The target is nicotinate-nucleotide adenylyltransferase from Thiofilum, possibly just one domain of it: MIGLLGGTFDPIHFGHLRIALEVADALDLEQVRFIPNRVPPHRRQPLASGAERLMMIQAAIQGESRFVADDRELRQDKTSYTVHTLQALHQEFPHQSWAFIIGVDAFLPLQSWFEWQNLFKLTHFIVVGRPGYALTNPSETAWFQPYLVDSVADLTRHSVGKVLPIGIQGLDISATQLRNMIAREQNPRYLTPDSVCAMIKAQQLYKNKV

The starting design is a 71-residue, three-helix minibinder: NELYDEIIRLFAEFYEAFRKGEDKEKAEELYAKLFKAFNKVSPSEWSPLMEKIQAFLKKINAESSSSSSSR

The predicted pose of the binder on its target:
């Protein structure tokens, strides 16, 4: 089973790395693929280029052999929908079981995603929250009850189509807060790897407020 | 190709700068060269190049950890 962690990664930080590591350990994942997205031209663009974000990811994941940077969405010249990314992964790796790693806040509105029902034919979902979080509001949770499992063992009995909520300690770091700190000339050290800090400084990234 | 070999070498030197506690200014200069070289690579070649970089770093990390201890 291979984990998938999508995001803008503008920049990658220890919040991303801790989620990936804690999920990989909890599920005994053989790999986690970091997939930087391509933002559509009509939406707010990332401040760092696709090349800059990819290089920062590659530097940040050094030291963990299970982590891989996957540039497949950056190679597209149009909007990347998650269903198409998963279809491409299945074409390249036809017998692989995927675990899509997602925060609870992004998962609850998943029904708004393009062809969201087809996602359950292509991947499991690992819904990450703080330890002891509960999915208790029926108006938000009823739609995924048929997919829900409560253990890793139950998840791994299936190749696809299950939802496993897990609590992880993680780190409360956001790329927006980190970019704002850098724009105010504050030191990003200990929020992202030193190699990423050096890349940000060398390219003068995030110096201007957005 | 020679461009790929340069990028792999520069990435390894950049990453090692943090492990060895080298000058932060040197690390920034290494990345400036690395990124300039990487921008010459078409996006279609990024994935194979990233795989080669990771394989190279995994190899040198394994070599450094396999050194014999003396008593």
């Amino acid at each position: 089973m291979i984990g998938l962690l999508g995001g803008t990664f503008d920049p990658i930080h220890f919040g991303h790395l801790r989620i990936a590591l804690e999920v990989a350990d909890a599920l005994d994942l053989e790999q986690v693929r970091f997939i930087p997205n391509r933002v559509p031209p009509h939406r707010r663009q990332p401040l760092a280029s696709g090349a800059e974000r990819l290089m920062m990811i590659q530097a940040a994941i050094q030291g963990e052999s299970r982590f891989v940077a996957d540039d497949r969405e950056l190679r597209q010249d149009k909007t990347s929908y998650t269903v198409h990314t998963l279809q491409a992964l299945h074409q390249e790796f036809p017998h692989q079981s995927w675990a899509f790693i997602i925060g609870v806040d992004a998962f609850l509105p998943l029904q708004s995603w393009f062809e969201w029902q087809n996602l359950f034919k292509l991947t499991h979902f690992i819904v990450v929250g703080r330890p002891g979080y509960a999915l208790t509001n029926p108006s938000e949770t009823a739609w995924f009850q048929p997919y829900l499992v409560d253990s890793v063992a139950d998840l791994t009995r299936h190749s696809v189509g299950k939802v496993l909520p897990i609590g992880i300690q993680g780190l409360d770091i956001s790329a927006t807060q980190l970019r704002n700190m850098i724009a105010r000339e504050q030191n990003p050290r200990y929020l992202t790897p030193d190699s990423v800090c050096a890349m940000i400084k060398a390219q003068q990234l995030y110096k201007n407020k957005v | 190709n020679e461009l790929y070999d340069e990028i792999i070498r520069l990435f390894a030197e950049f990453y090692e700068a943090f492990r060895k506690g080298e000058d932060k200014e040197k690390a920034e200069e290494l990345y400036a060269k690395l990124f300039k070289a990487f921008n010459k690579v078409s996006p279609s070649e990024w994935s194979p190049l990233m795989e080669k970089i990771q394989a190279f770093l995994k190899k040198i990390n394994a070599e450094s950890s396999s050194s014999s201890s003396s008593r």

The site is mostly helical. The target's Ala51, Leu54, Met55, Ala198, Met199 and Ala202 offer a nonpolar surface, bordered by polar residues such as Glu52, Gln62, Asp71, Lys201 and Gln203. All structures and binding outcomes here come from computation, not measurement.

The first mutant has tyrosine in place of Phe14, glutamate in place of Lys24 and asparagine in place of Phe38, and it is predicted to be very damaging. No reliable bound structure emerges. Originally, Phe14 rests on the target's Ser195, Ala198 and Met199, and Phe38 on its Ala51 and Met55. Adding polarity at both spots may outweigh any relief from removing Lys24's positive charge near target Lys201.

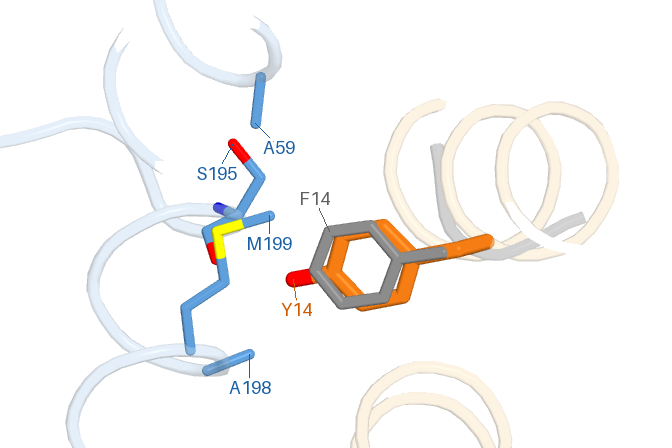
Tyrosine in place of Phe14, laid onto the earlier pose near target Ser195, Ala198 and Met199, with the old side chain gray, the new one orange and target residues blue. Dashes in these pictures mark polar contacts in a single prediction; some don't hold up in repeat predictions, and the text doesn't count them.

With phenylalanine in place of Tyr31 and lysine in place of Pro43, a stronger binder is expected. Phe31 keeps tyrosine's contacts with target Met55, Met199, Ala202 and Gln203, and this largely nonpolar patch may prefer a ring without a hydroxyl. Lys43, like the proline, only grazes the target. Both edits carry forward, despite the loss of Glu28's salt bridge to target Lys201.

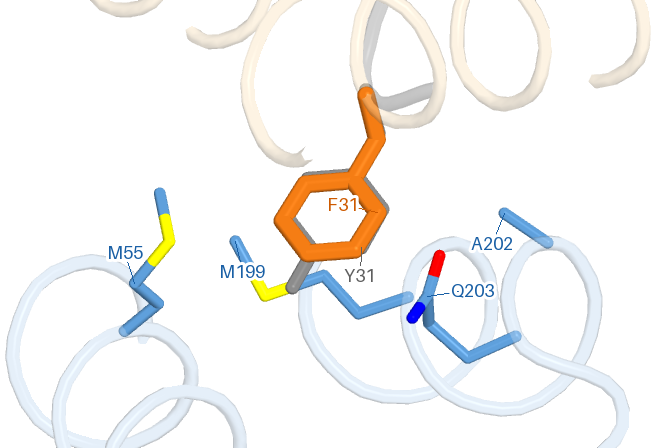
Phenylalanine in place of Tyr31, with target Met55, Met199, Ala202 and Gln203.

Tryptophan in place of Phe31, together with tyrosine in place of Asn61, is predicted to be severely damaging. One edit enlarges a packed ring, and the other adds a ring where there was no steady contact. Without a dependable model of the complex, I can't assign blame.

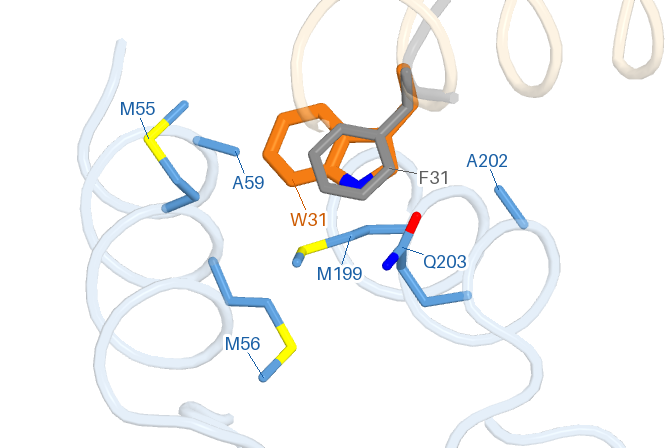
Tryptophan in place of Phe31, with target Met55, Met199 and Ala202.

Lysine in place of Ala32 and arginine in place of Phe35 give what should be a much weaker binder, again with no credible predicted placement. Ala32 has no lasting contact to lose, but Phe35 covers target Ala51, Glu52, Met55 and Gln203, so trading that ring for a charge is the likelier problem.

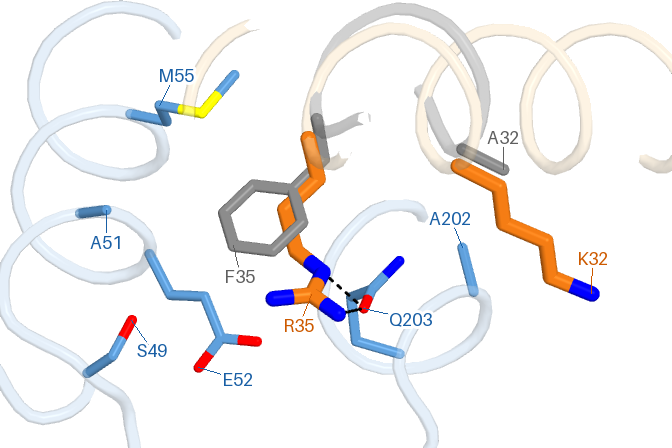
Arginine in place of Phe35 and lysine in place of Ala32, with target Glu52, Met55, Ala202 and Gln203.

Next come isoleucine in place of Phe18 and valine in place of Leu34, a pair predicted to be highly advantageous. Ile18 holds target Asp194 and Ser195 but gives up Ala198, while Val34 withdraws almost entirely from target Met55. Elsewhere, Phe11 gains target Met199, and Met50 gains target Met55 as Phe35 loses it. Perhaps the smaller side chains let the helices settle differently. This becomes the best design so far.

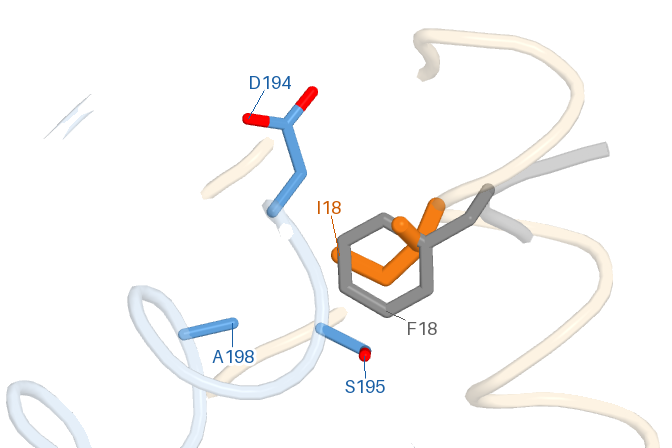
Isoleucine in place of Phe18, with target Asp194, Ser195 and Ala198.

A mutant with leucine in place of Glu28 and arginine in place of Phe35 is expected to bind far more weakly. Leu28 retains glutamate's contacts with target Ala198, Lys201 and Ala202. Arg35 keeps only target Gln203, dropping Ala51 and Glu52, which casts more suspicion on the arginine.

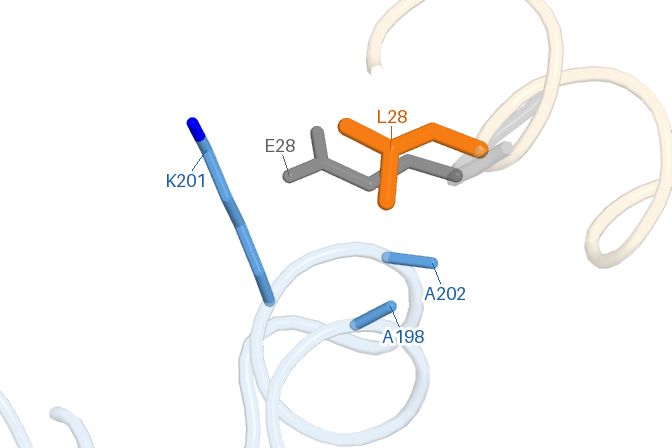
Leucine in place of Glu28, with target Ala198, Lys201 and Ala202.

Tryptophan in place of Phe31, now with serine in place of Lys58, is predicted to be tolerated, with no real gain, and is not kept. Trp31 meets the same four target residues as phenylalanine, while Ser58 loses lysine's contact with target Ser65. So the larger ring can fit, and its earlier result may reflect Tyr61 or the older background.

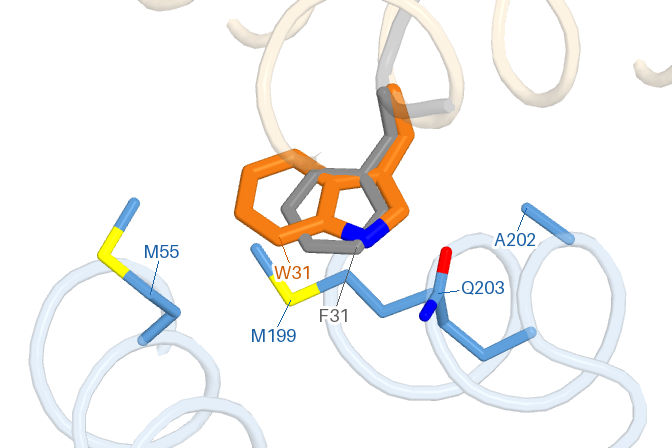
Tryptophan in place of Phe31, with target Met55, Met199, Ala202 and Gln203.

Putting methionine in place of Phe14 and leucine in place of Phe38 is predicted to do heavy damage. Met14 keeps target Met199 but loses Ser195 and Ala198, and Leu38 keeps target Met55 but loses Ala51. Both are still hydrophobic, which suggests that the breadth of a ring matters at one or both positions.

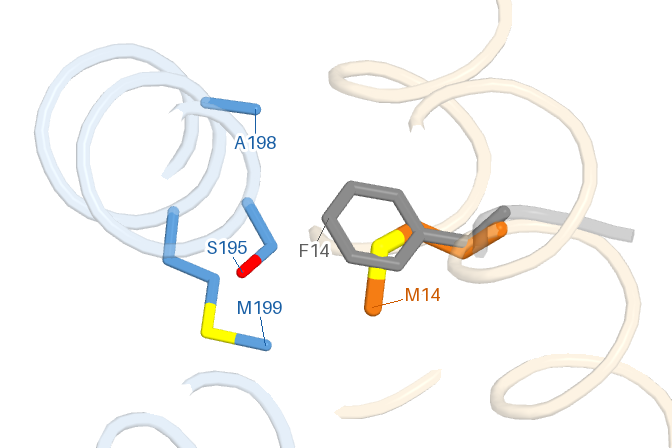
Methionine in place of Phe14, with target Ser195, Ala198 and Met199.

For serine in place of Glu28 plus leucine in place of Phe35, expected binding is about unchanged, and the best design so far stands. Leu35 reproduces the ring's contacts with target Ala51, Glu52 and Gln203, so this position apparently need not be aromatic. Ser28 reaches only target Ala202, implying that glutamate's contacts with Ala198 and Lys201 are dispensable.

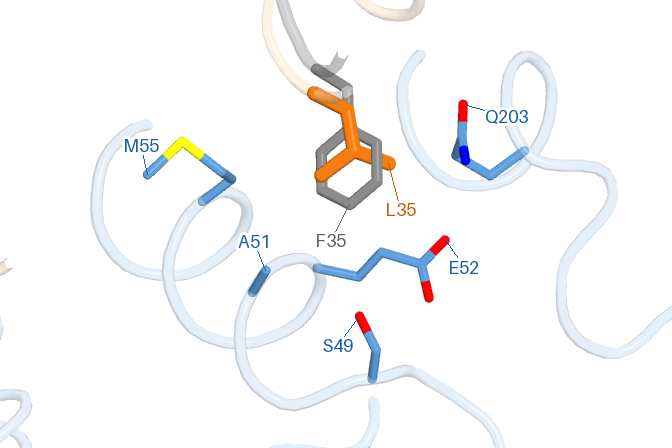
Leucine in place of Phe35, with target Ala51, Glu52 and Gln203.

Aspartate in place of Glu16, lysine in place of Ala32 and serine in place of Gln54 are together predicted to be advantageous. Position 16 stays off the interface. Lys32 leans on target Ala202, which alanine only brushed, and Ser54 gives up a hydrogen bond to the backbone of target Phe67. Ile18 recovers target Ala198, and Phe35 shifts from target Ala51 to Met55. No single edit can take the credit, and all three carry forward.

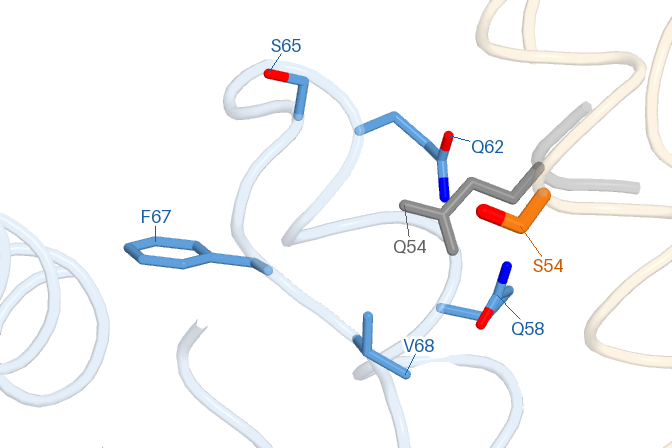
Serine in place of Gln54, with target Gln58, Gln62 and Phe67.

A far weaker binder is expected from aspartate in place of Glu28 with leucine in place of Phe38. Asp28 loses target Lys201, but so did the tolerated serine. More telling, probably, is that Leu38 again misses target Ala51, while Trp46 comes away from target Gly50 and Leu74.

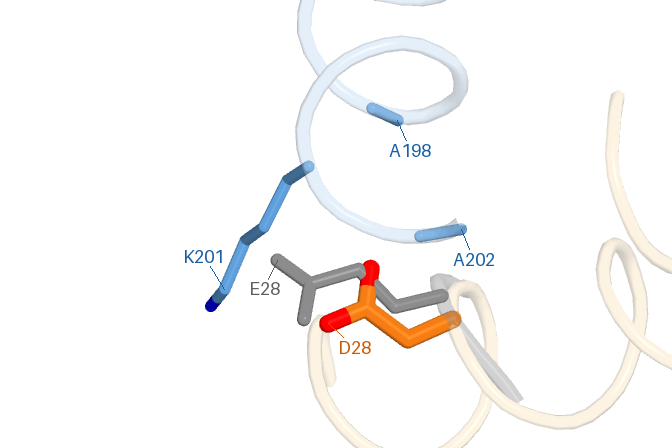
Aspartate in place of Glu28, with target Ala198, Lys201 and Ala202.

Combining arginine in place of Phe35, methionine in place of Phe38 and tyrosine in place of Asn61 is predicted to be strongly damaging. Arg35 forms a salt bridge with target Glu52 and a hydrogen bond with Gln203, but Met38 has no steady contact. Tyr61 packs against target Gln62 and Gly63, replacing asparagine's hydrogen bond to the Gln62 backbone. The new polar links evidently don't cover the losses.

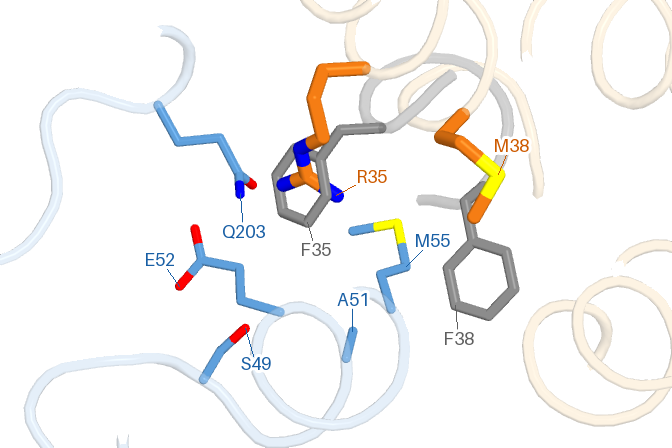
Arginine in place of Phe35 and methionine in place of Phe38, with target Ala51, Glu52, Met55 and Gln203.

Arginine in place of Phe35, paired with alanine in place of Ser68, is expected to make a much weaker binder. Position 68 has no steady contact before or after, so this comes close to testing the arginine alone. It pairs with target Glu52 and hydrogen-bonds to Ser49, but leaves Met55. An exposed salt bridge often gains little, because both partners must shed water.

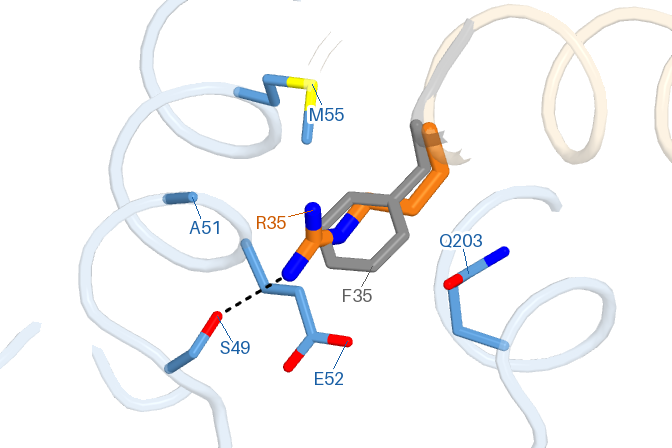
Arginine in place of Phe35, with target Ser49, Glu52, Met55 and Gln203.

The prediction for leucine in place of Glu28, methionine in place of Phe38 and tyrosine in place of Asn61 is that they are very damaging. Leu28 adds target Ala198, but Met38 lacks the ring's contact with target Ala51, and Tyr61 loses the backbone hydrogen bond with nothing in return. Either loss could matter.

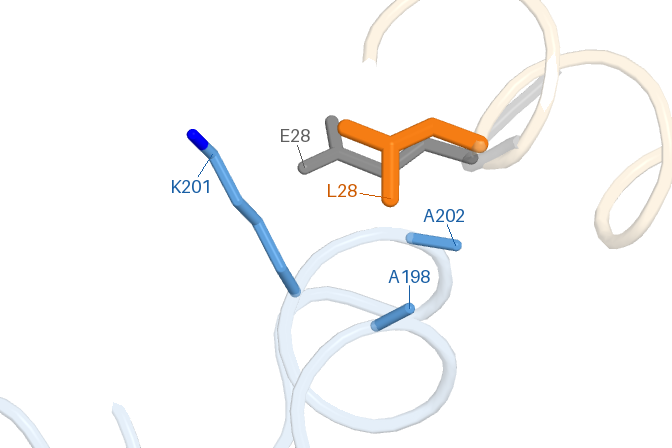
Leucine in place of Glu28, with target Ala198, Lys201 and Ala202.

With phenylalanine in place of Tyr4, arginine in place of Phe35 and tyrosine in place of Asn61, the binder is expected to be far weaker. Position 4 stays clear of the target, and Tyr61 exchanges its predecessor's hydrogen bond for contact with target Gly63. Arg35 keeps target Glu52, Met55 and Gln203 and adds polar bonds, so simply reaching the same neighbors may not be enough.

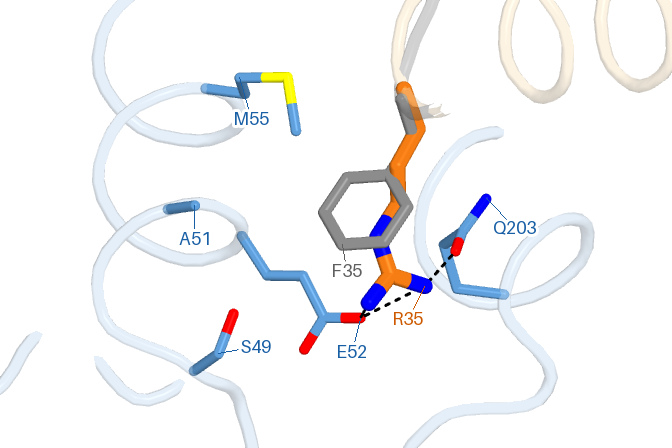
Arginine in place of Phe35, with target Glu52, Met55 and Gln203.

Arginine in place of Phe35 alongside valine in place of Ile53 is predicted to be badly damaging. Valine gives up only a glancing contact with target Gln58. Arg35 bonds to target Ser49 and Glu52 while still touching Met55, but Phe11 loses target Gln58 and Ala59. My inference is that the charged side chain sits poorly beside this nonpolar surface and disturbs the wider fit.

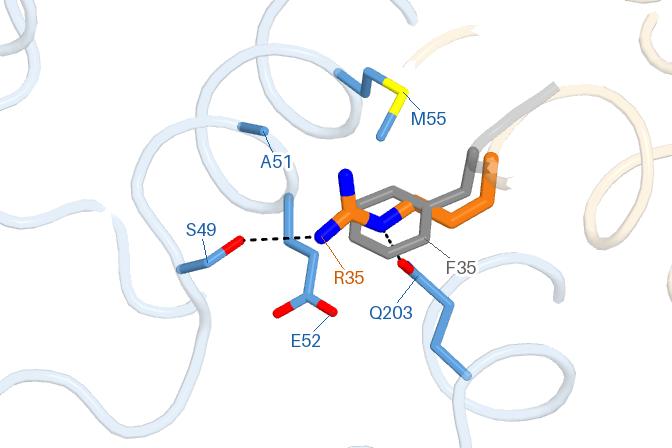
Arginine in place of Phe35, with target Ser49, Glu52, Met55 and Gln203.

The best design overall carries Asp16, Ile18, Phe31, Lys32, Val34, Lys43 and Ser54. It has a confidently modelled interface and is expected to be a much stronger binder than the start: NELYDEIIRLFAEFYDAIRKGEDKEKAEELFKKVFKAFNKVSKSEWSPLMEKISAFLKKINAESSSSSSSR

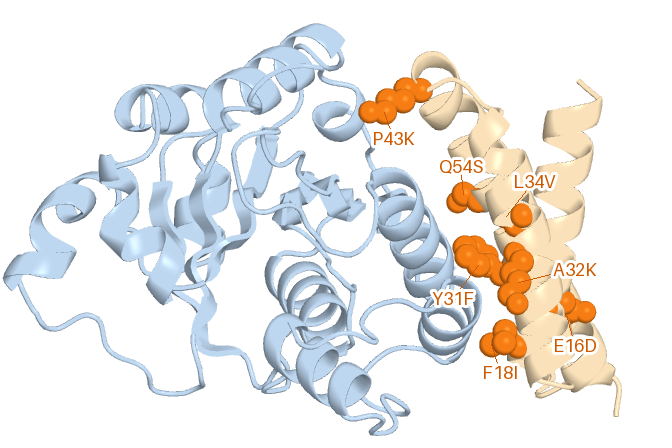
The final complex, with the target pale blue, the binder pale orange and side chains that differ from the start as orange spheres.

For this target, the predictions favor hydrophobic cover over its Met55 and Met199, supplied by the binder's Phe11, Phe14, Phe31, Phe35 and Phe38. Trp46 and Met50 extend that cover to target Leu54, although they, like Phe11, were never varied. Phenylalanine looks safest at 14 and 38, with the caveat that every replacement came with other edits. Position 31 suits phenylalanine and can accept tryptophan, position 35 takes phenylalanine or leucine, and the smaller isoleucine and valine are favored as a pair at 18 and 34. At the rim, position 28 can be as small as serine, and Asn61 offers a hydrogen bond to the target backbone. The predictions argue against arginine at 35, however inviting target Glu52 looks, against giving up Phe38's contact with target Ala51, and, less certainly, against tyrosine at 61.